# Two Helices on a Phosphotransfer Protein: A Case Study in Interface Chemistry

The target is the histidine-containing phosphotransfer protein from *Punica granatum* (pomegranate), or possibly one domain of it; the binder is a 69-residue minibinder.

Target sequence: MKRSSLLQQAAATKQTLFDEGVLDDQFLQLEDIYGDPKSLEELITWSFGESAKNIGTIEQLLERASIDFIEVGKALHKLKGTSASIGAKNVLMKVNEMTEQCKTNTVDGCKASLQGLKNEQNDLKEKLTIYLQMKRQAQPGGAA

Starting binder sequence: SDEALDLVADQILAGLPYFLAKIRELQERIRRGEGDLEELRRELEETKEEMRRFPDEKFEQLREIRRAQ

A model of the two together, with the target as the first chain:
Amino acid sequence: MKRSSLLQQAAATKQTLFDEGVLDDQFLQLEDIYGDPKSLEELITWSFGESAKNIGTIEQLLERASIDFIEVGKALHKLKGTSASIGAKNVLMKVNEMTEQCKTNTVDGCKASLQGLKNEQNDLKEKLTIYLQMKRQAQPGGAA
Amino acid sequence: SDEALDLVADQILAGLPYFLAKIRELQERIRRGEGDLEELRRELEETKEEMRRFPDEKFEQLREIRRAQ
Repeated sequence: MKRSSLLQQAAATKQTLFDEGVLDDQFLQLEDIYGDPKSLEELITWSFGESAKNIGTIEQLLERASIDFIEVGKALHKLKGTSASIGAKNVLMKVNEMTEQCKTNTVDGCKASLQGLKNEQNDLKEKLTIYLQMKRQAQPGGAA
Repeated sequence: SDEALDLVADQILAGLPYFLAKIRELQERIRRGEGDLEELRRELEETKEEMRRFPDEKFEQLREIRRAQ
């Protein structure tokens, strides 16, 4: 496949991510800052690991007989910072929705929101990983 | 240990919003033409460089901690 076609495919994939609300303009700022895709990929991969840890923490907290909503809120605050920093728009929206559910101590609402958050985080991870791989392949010598 | 990994992660999480907000502010001032444009552009590039170095240093710390485990 020609390099110019790979560049077109990467651009189209990124546009789809914006159209679907997966990413917002903060992601473009990251791309501008990190001209080297390897450094951007390392930051994004780290963010996926941190989000998984915080989601796992919330999951464990919500399974307890007595729920510590202060600790849930702390983990959600970390997710908010991570998601906002990488431009993960749909994930950030779900974090904010869940934060509101947890402020009212509605257990069923929080558990339902957690499932929605997990779905959006998985969607982000799948789609953004594909885009970053396409971007990497579109670079000069990018077949590696 | 896991505590050391968590500490480094917290440092990254605190630093990213700081650098991104500063970059956004500098870009907005440049867009509006507010102040010394040459100085603002130099400060913007310096801030971007700091942001690039900051996570790289922290990621190296994470790699060292993992190697010790």

The structures and binding effects described here are all computed; none has been measured.

## Mutant 1: p.Gln27Glu/p.Arg52Glu

Owing to p.Gln27Glu/p.Arg52Glu, the modelled complex weakens severely, and the incumbent stays the starting design. In the incumbent, Arg52 on binder helix 2 hydrogen-bonds to the backbone of the target's Ile33 and lies against Ile33 and Tyr34. Gln27, on helix 1, only grazes the target's Gln29. The mutant has no reliably placed interface, so its new contacts cannot be read. Reversing the charge at Arg52 may cost that anchor, but the two mutations are not separated.

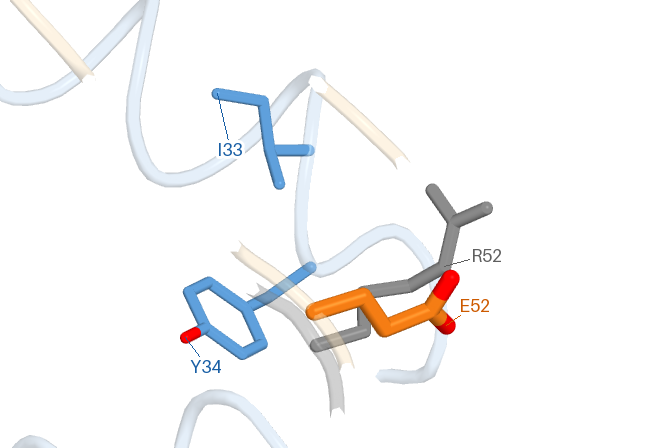
Close-up of p.Arg52Glu beside the target's Ile33 and Tyr34, with the old side chain gray, the new one orange and the target's residues blue. Each close-up shows one of several predicted models, with close polar atoms joined by dashes; the description keeps to bonds found in a majority of the models.

## Mutant 2: p.Arg24Thr/p.Arg52His

Judged against the incumbent, the p.Arg24Thr/p.Arg52His mutant's predicted hold on the target is far looser, and neither mutation is kept. Arg24, on helix 1, hydrogen-bonds to the target's Gln26 and Gln29 in the incumbent, while Arg52 holds Ile33 and Tyr34 from helix 2. The model finds no dependable arrangement for the replacements. Both are shorter than arginine, so lost reach is a plausible cause, though the share of each mutation is unknown.

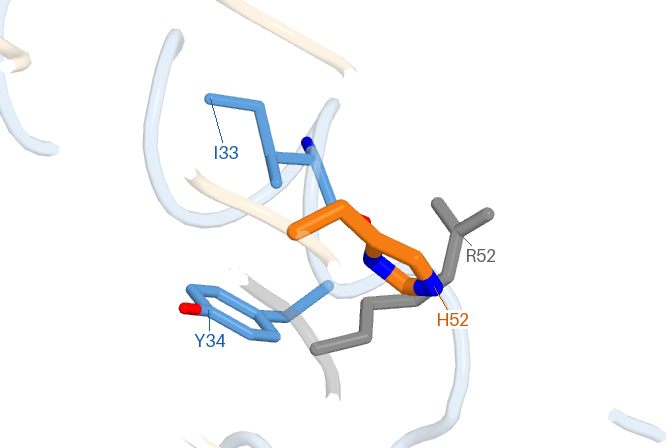
Close-up of p.Arg52His, with the target's Ile33 and Tyr34.

## Mutant 3: p.Arg24Asn/p.Phe59Asn

The p.Arg24Asn/p.Phe59Asn mutant is likely to bind the target less avidly than the incumbent, which is retained. On helix 2, Phe59 packs against the target's Glu42, Leu43 and Trp46; Asn59 keeps only Trp46. On helix 1, Asn24 merely brushes Gln26 and Gln29, where Arg24 forms hydrogen bonds. The binder's Arg63 also loses its salt bridge with the target's Glu42, while its Asp10 gains one with Lys53. A small polar side chain probably fills the site of Phe59 poorly, but the shorter residue at 24 may contribute too.

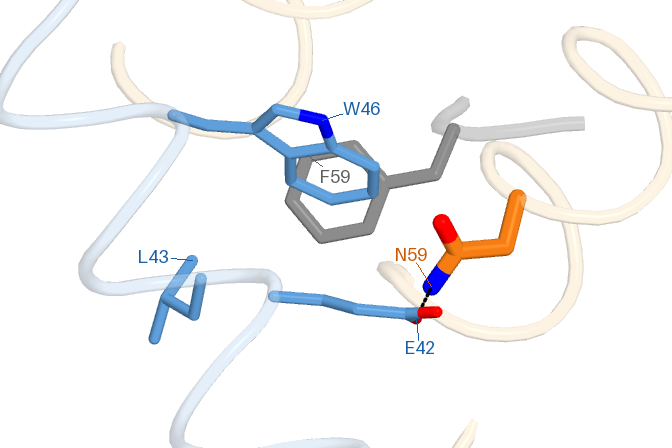
Close-up of p.Phe59Asn, with the target's Glu42, Leu43 and Trp46.

## Mutant 4: p.Arg52Tyr

Applied to this binder, p.Arg52Tyr is predicted to be strongly detrimental to binding the target, and the incumbent is unchanged. This mutation stands alone, so the predicted loss belongs to position 52 itself. Arg52 combines a hydrogen bond to the backbone of the target's Ile33 with packing on Ile33 and Tyr34. The mutant's interface is not confidently modelled. Tyrosine is aromatic and has a polar end, yet lacks arginine's positive charge and flexible length, which may be what this site needs.

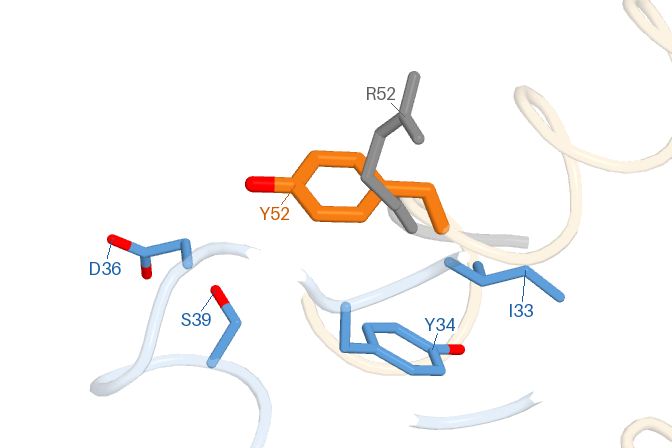
Close-up of p.Arg52Tyr, with the target's Ile33, Tyr34, Asp36 and Ser39.

## Mutant 5: p.Arg24Ile/p.Phe59Leu

From what the model says, p.Arg24Ile/p.Phe59Leu likely diminishes binding by a wide margin, so both mutations are dropped. The incumbent's Arg24 reaches the target's Gln26 and Gln29 from helix 1, and its Phe59 covers Glu42, Leu43 and Trp46 from helix 2. No trustworthy contacts can be read for either replacement. Isoleucine cannot replace arginine's polar contacts, and leucine is smaller than phenylalanine and not aromatic; either change, or both, could underlie the result.

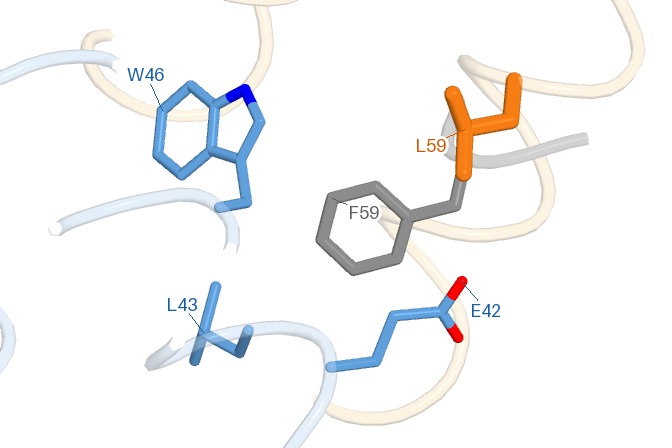
Close-up of p.Phe59Leu, laid onto the earlier design's pose, with the target's Glu42, Leu43 and Trp46.

## Mutant 6: p.Leu13Glu

Owing to p.Leu13Glu, the modelled complex weakens severely, and the incumbent remains in place. Leu13, on helix 1, packs against the target's Lys78 and Thr82. Glu13 instead lies against Trp46 and comes close to Glu50, another negatively charged residue. Its neighbourhood therefore offers both an aromatic surface and an unfavourable charge. Repulsion from Glu50, together with the loss of a nonpolar side chain, probably accounts for much of the predicted drop.

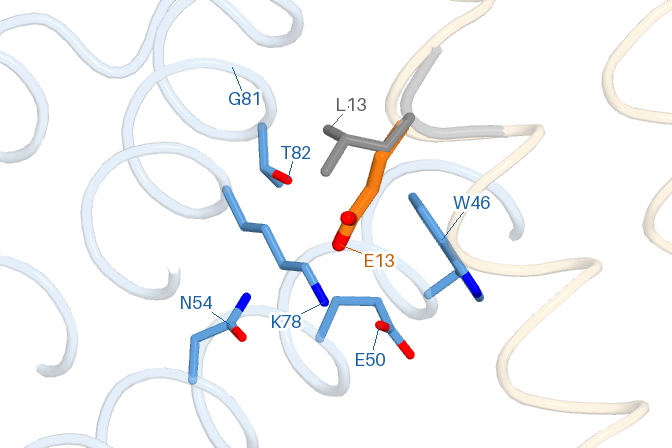
Close-up of p.Leu13Glu, with the target's Trp46, Glu50, Asn54, Lys78, Gly81 and Thr82.

## Mutant 7: p.Ile23Glu/p.Met51Ser

Judged against the incumbent, the p.Ile23Glu/p.Met51Ser mutant's predicted hold on the target is far looser, and the incumbent stands. Ile23 on helix 1 and Met51 on helix 2 both pack against the target's Ile33. Met51 also touches Tyr34 and hydrogen-bonds to it through its own backbone. The mutant lacks a confidently placed interface. Putting a charged and a small polar side chain where two nonpolar ones meet Ile33 is a likely cause, although their effects cannot be told apart.

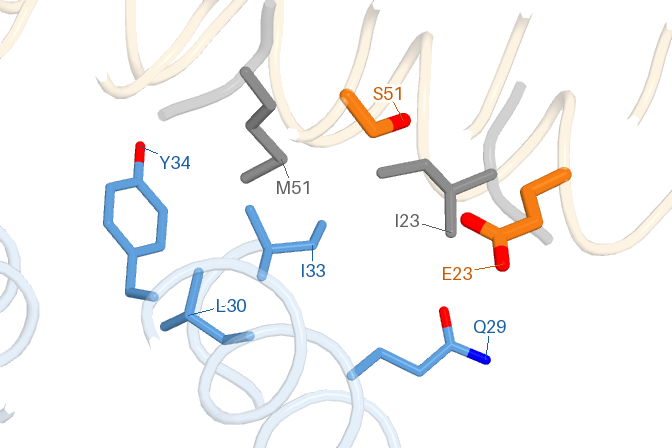
Close-up of p.Ile23Glu and p.Met51Ser, with the target's Gln29, Leu30, Ile33 and Tyr34.

## Mutant 8: p.Asp6Asn/p.Leu62Met

The p.Asp6Asn/p.Leu62Met mutant is likely to bind the target more avidly than the incumbent; it becomes the new incumbent, carrying both mutations forward. Near the start of helix 1, Asp6 forms a salt bridge with the target's Lys53, which Asn6 replaces with a hydrogen bond. On helix 2, Leu62 scarcely reaches the target's Trp46, whereas Met62 packs against it. The binder's Pro55 also gains contact with Leu43. The fuller nonpolar contact with Trp46 may help, but the pair is not separated.

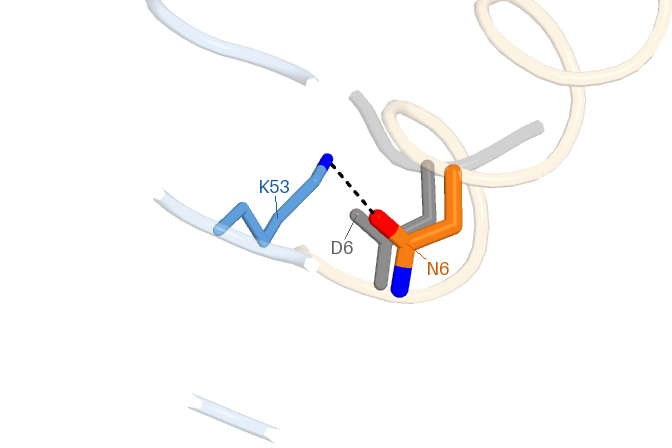
Close-up of p.Asp6Asn, with the target's Lys53.

## Mutant 9: p.Arg24Met/p.Gln27Glu

Applied to this binder, p.Arg24Met/p.Gln27Glu is predicted to be detrimental to binding the target, so the incumbent is kept. Both residues sit on helix 1. Arg24 hydrogen-bonds to the target's Gln26, but Met24 only skims Gln26 and Gln29. Gln27 hydrogen-bonds to Gln29, while Glu27 lies near the negatively charged Asp32. Lost polar contact and new charge repulsion both fit the prediction, and their shares remain unresolved.

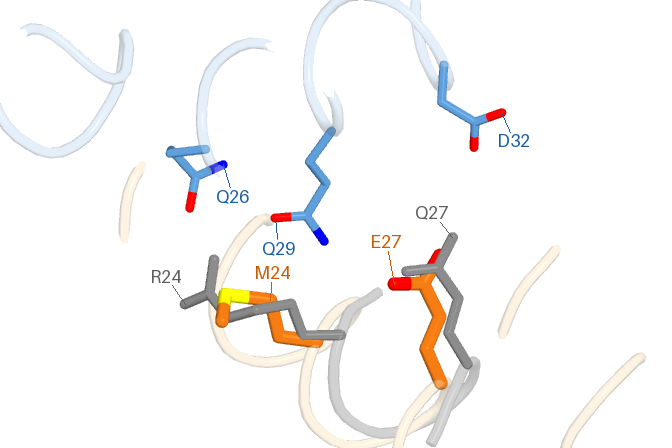
Close-up of p.Arg24Met and p.Gln27Glu, with the target's Gln26, Gln29 and Asp32.

## Mutant 10: p.Asp10Lys/p.Leu20Phe/p.Arg52Phe/p.Arg63Met

From what the model says, p.Asp10Lys/p.Leu20Phe/p.Arg52Phe/p.Arg63Met likely diminishes binding drastically, and none of the four mutations is retained. In the incumbent, Asp10 on helix 1 pairs with the target's Lys78, and Arg63 on helix 2 pairs with Glu42. Leu20, on helix 1, packs on Gln26, Leu30 and Ser85, while Arg52 holds Ile33 and Tyr34. The mutant yields no dependable contacts. Two salt bridges lose their binder charge, which may matter, but no single mutation can be blamed.

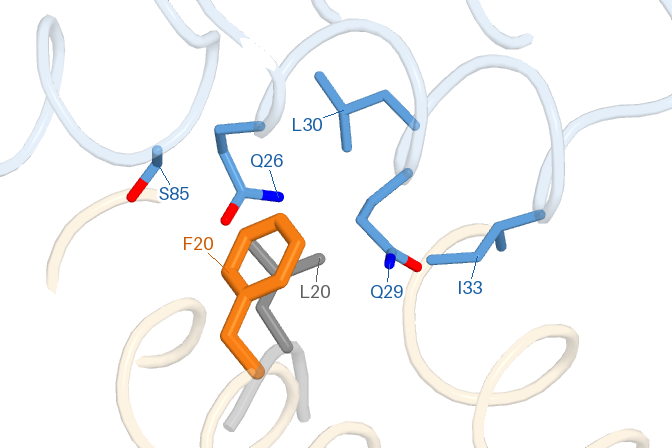
Close-up of p.Leu20Phe, laid onto the earlier design's pose, with the target's Gln26, Gln29, Leu30, Ile33 and Ser85.

## Mutant 11: p.Lys48Asn

Owing to p.Lys48Asn, the modelled complex weakens severely, leaving the incumbent as it was. Lys48, on helix 2, forms a salt bridge with the target's Asp32. As the only mutation here, p.Lys48Asn ties the predicted loss to this position, though no new contact can be read with confidence. Asparagine is shorter and uncharged, so it cannot supply the positive partner that Asp32 has in the incumbent.

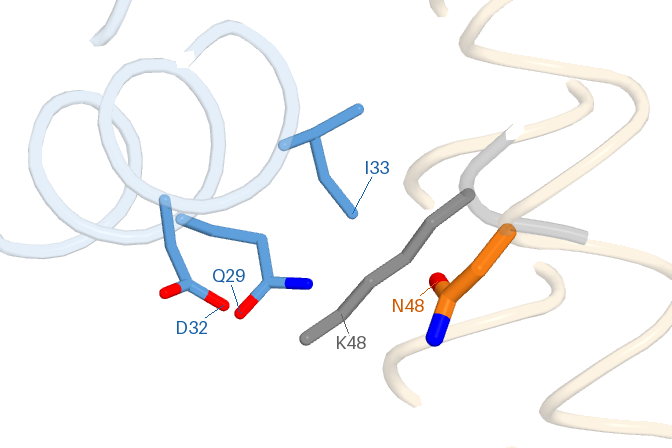
Close-up of p.Lys48Asn, with the target's Gln29, Asp32 and Ile33.

## Mutant 12: p.Pro55Val

Judged against the incumbent, the p.Pro55Val mutant's predicted hold on the target is firmer, and Val55 is carried forward in the new incumbent. Pro55, on helix 2, packs against the target's Leu43; Val55 makes only slight contact with Leu43 and Tyr34. Elsewhere in the binder, Ile23 gains packing on Gln29, but Met51 loses its backbone hydrogen bond to Tyr34 and Arg52 loses packing on Ile33. The mutation acts alone, yet these contacts do not explain the predicted gain.

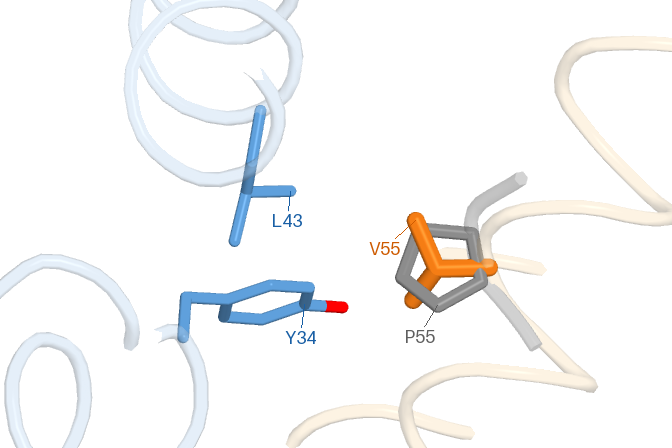
Close-up of p.Pro55Val, with the target's Tyr34 and Leu43.

## Mutant 13: p.Leu20Ile/p.Ile23Leu/p.Val55Ala/p.Phe59Met

The p.Leu20Ile/p.Ile23Leu/p.Val55Ala/p.Phe59Met mutant is likely to bind the target far less avidly than the incumbent, which survives intact. On helix 1, Ile20 still packs on the target's Gln26 and Ser85 but loses the backbone hydrogen bond to Gln29 made at that position. Leu23 keeps Gln29 but loses Ile33. On helix 2, Ala55 packs on Tyr34, and Met59 still covers Glu42, Leu43 and Trp46. The lost contacts agree with the direction of the prediction, but hardly explain its size.

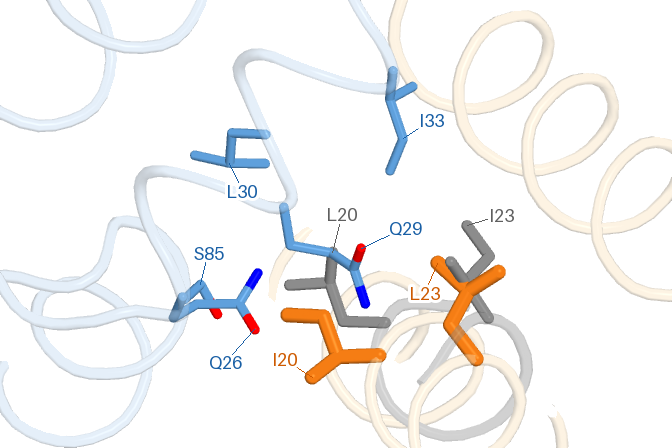
Close-up of p.Leu20Ile and p.Ile23Leu, with the target's Gln26, Gln29, Leu30, Ile33 and Ser85.

## Mutant 14: p.Glu38Ala/p.Arg53Asn

Applied to this binder, p.Glu38Ala/p.Arg53Asn is predicted to be neutral for binding the target, and the incumbent is retained. Both positions lie on helix 2, and neither has a steady contact with the target before or after mutation. The binder's Arg24 does lose its hydrogen bond to Gln29, without a noticeable predicted penalty. The distance of both mutated side chains from the target probably explains the small effect.

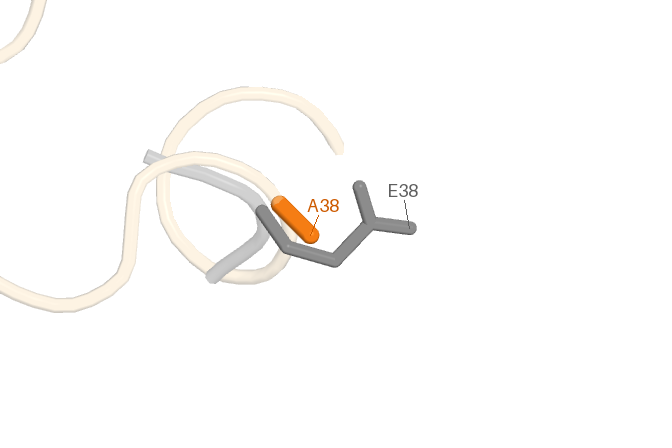
Close-up of p.Glu38Ala, with no target residue near enough to be drawn.

## Mutant 15: p.Val8Thr

From what the model says, p.Val8Thr likely has no effect on binding, and the incumbent keeps Val8. This helix 1 residue has no lasting contact with the target, either as valine or as threonine. Exchanging a nonpolar side chain for a polar one of similar size therefore probably leaves the interface undisturbed.

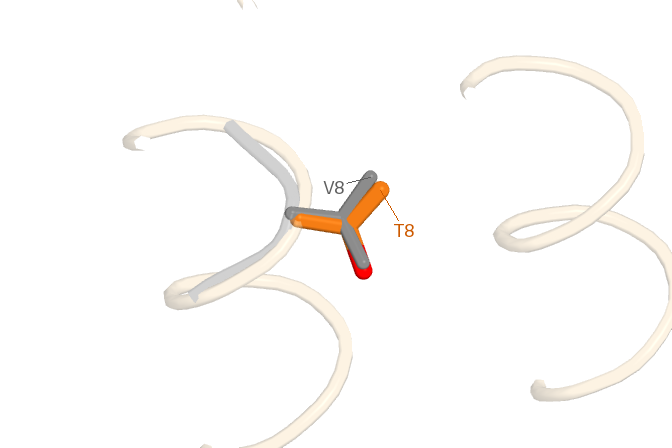
Close-up of p.Val8Thr, with no target residue near enough to be drawn.

## Mutant 16: p.Ala9Asp/p.Pro17Ile/p.Ala21Gly/p.Glu60Gln

Owing to p.Ala9Asp/p.Pro17Ile/p.Ala21Gly/p.Glu60Gln, the modelled complex strengthens, and all four mutations enter the new incumbent. On helix 1, Ala9 has only marginal contacts, whereas Asp9 forms a salt bridge with the target's Lys53 and a hydrogen bond with Trp46, despite lying near Glu50. Ile17 just grazes Gly81 and Ser85. Position 21, on helix 1, and position 60, on helix 2, have no steady target contact. The binder's Leu16 gains packing on Leu43 and Trp46, while some contacts with Gln29 disappear. Asp9's new charge pairing is a plausible contributor, not an isolated cause.

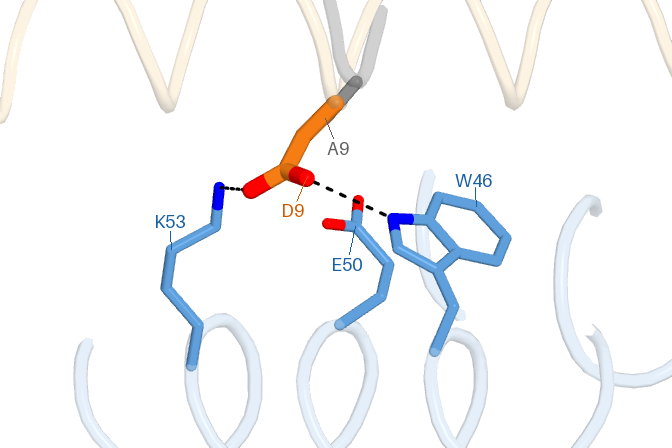
Close-up of p.Ala9Asp, with the target's Trp46, Glu50 and Lys53.

## Mutant 17: p.Leu13Val

Judged against the incumbent, the p.Leu13Val mutant's predicted hold on the target is neither firmer nor looser, so Leu13 stays. This helix 1 leucine packs against the target's Lys78, Gly81 and Thr82; Val13 packs against Trp46, Glu50 and Gly81 instead. Both side chains are nonpolar, which may be why one set of contacts substitutes for the other at little predicted cost.

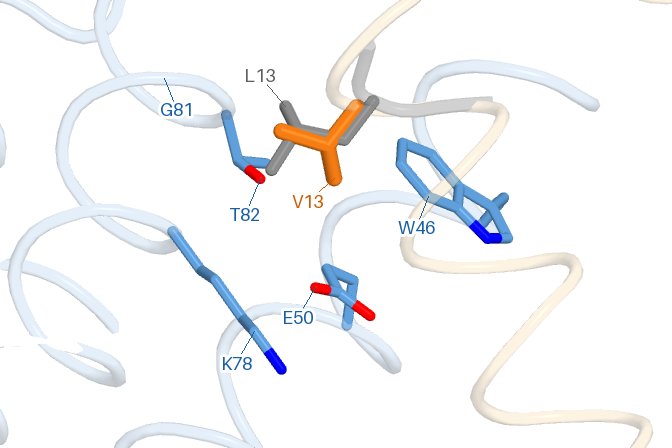
Close-up of p.Leu13Val, with the target's Trp46, Glu50, Lys78, Gly81 and Thr82.

## The final design

The best design is the incumbent from mutant 16. It carries p.Asp6Asn, p.Ala9Asp, p.Pro17Ile, p.Ala21Gly, p.Pro55Val, p.Glu60Gln and p.Leu62Met, and is predicted to bind far better than the starting design.

Final binder sequence: SDEALNLVDDQILAGLIYFLGKIRELQERIRRGEGDLEELRRELEETKEEMRRFVDEKFQQMREIRRAQ

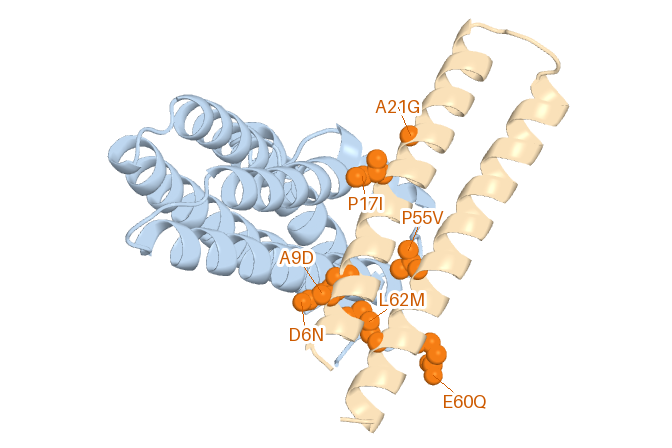
The whole final complex, with the target pale blue, the binder pale orange and the side chains that differ from the start shown as orange spheres.

## What this target wants from a binder

The predictions favor a binder that pairs nonpolar packing with well-placed charge. The clearest requirements are on helix 2. Position 52 favors arginine, facing the target's Ile33 and Tyr34: glutamate, histidine, tyrosine and phenylalanine all accompany large predicted losses, and tyrosine does so alone. Position 48 favors lysine opposite Asp32, since asparagine alone is predicted to be very costly.

On helix 1, position 13 favors a nonpolar side chain. Leucine and valine are predicted to be equivalent, while glutamate, near the target's Glu50, is strongly disfavored. Aspartates at 9 and 10 can pair with Lys53 and Lys78, but neither position is tested alone, and Glu50 is close enough to make extra negative charge a risk.

Other lessons are more tentative because mutations came together. Phenylalanine at 59 looks preferable over Glu42, Leu43 and Trp46, as every mutant replacing it is predicted to be worse. Arginine at 24 and glutamine at 27, near Gln26 and Gln29, follow the same pattern. Nonpolar residues at 20, 23 and 51 suit the surface around Leu30, Ile33 and Tyr34, though shape may matter as well as polarity. Methionine at 62 may add useful cover over Trp46, and Arg63 offers a positive partner for Glu42.

Valine is favored over proline at 55, for reasons the contacts leave open. Positions 8, 38 and 53, away from the target, tolerate the changes tried and offer little predicted leverage. The main things to avoid are negative charge beside Glu50 or Asp32 without a compensating partner, and the loss of the positive side chains at 48 and 52.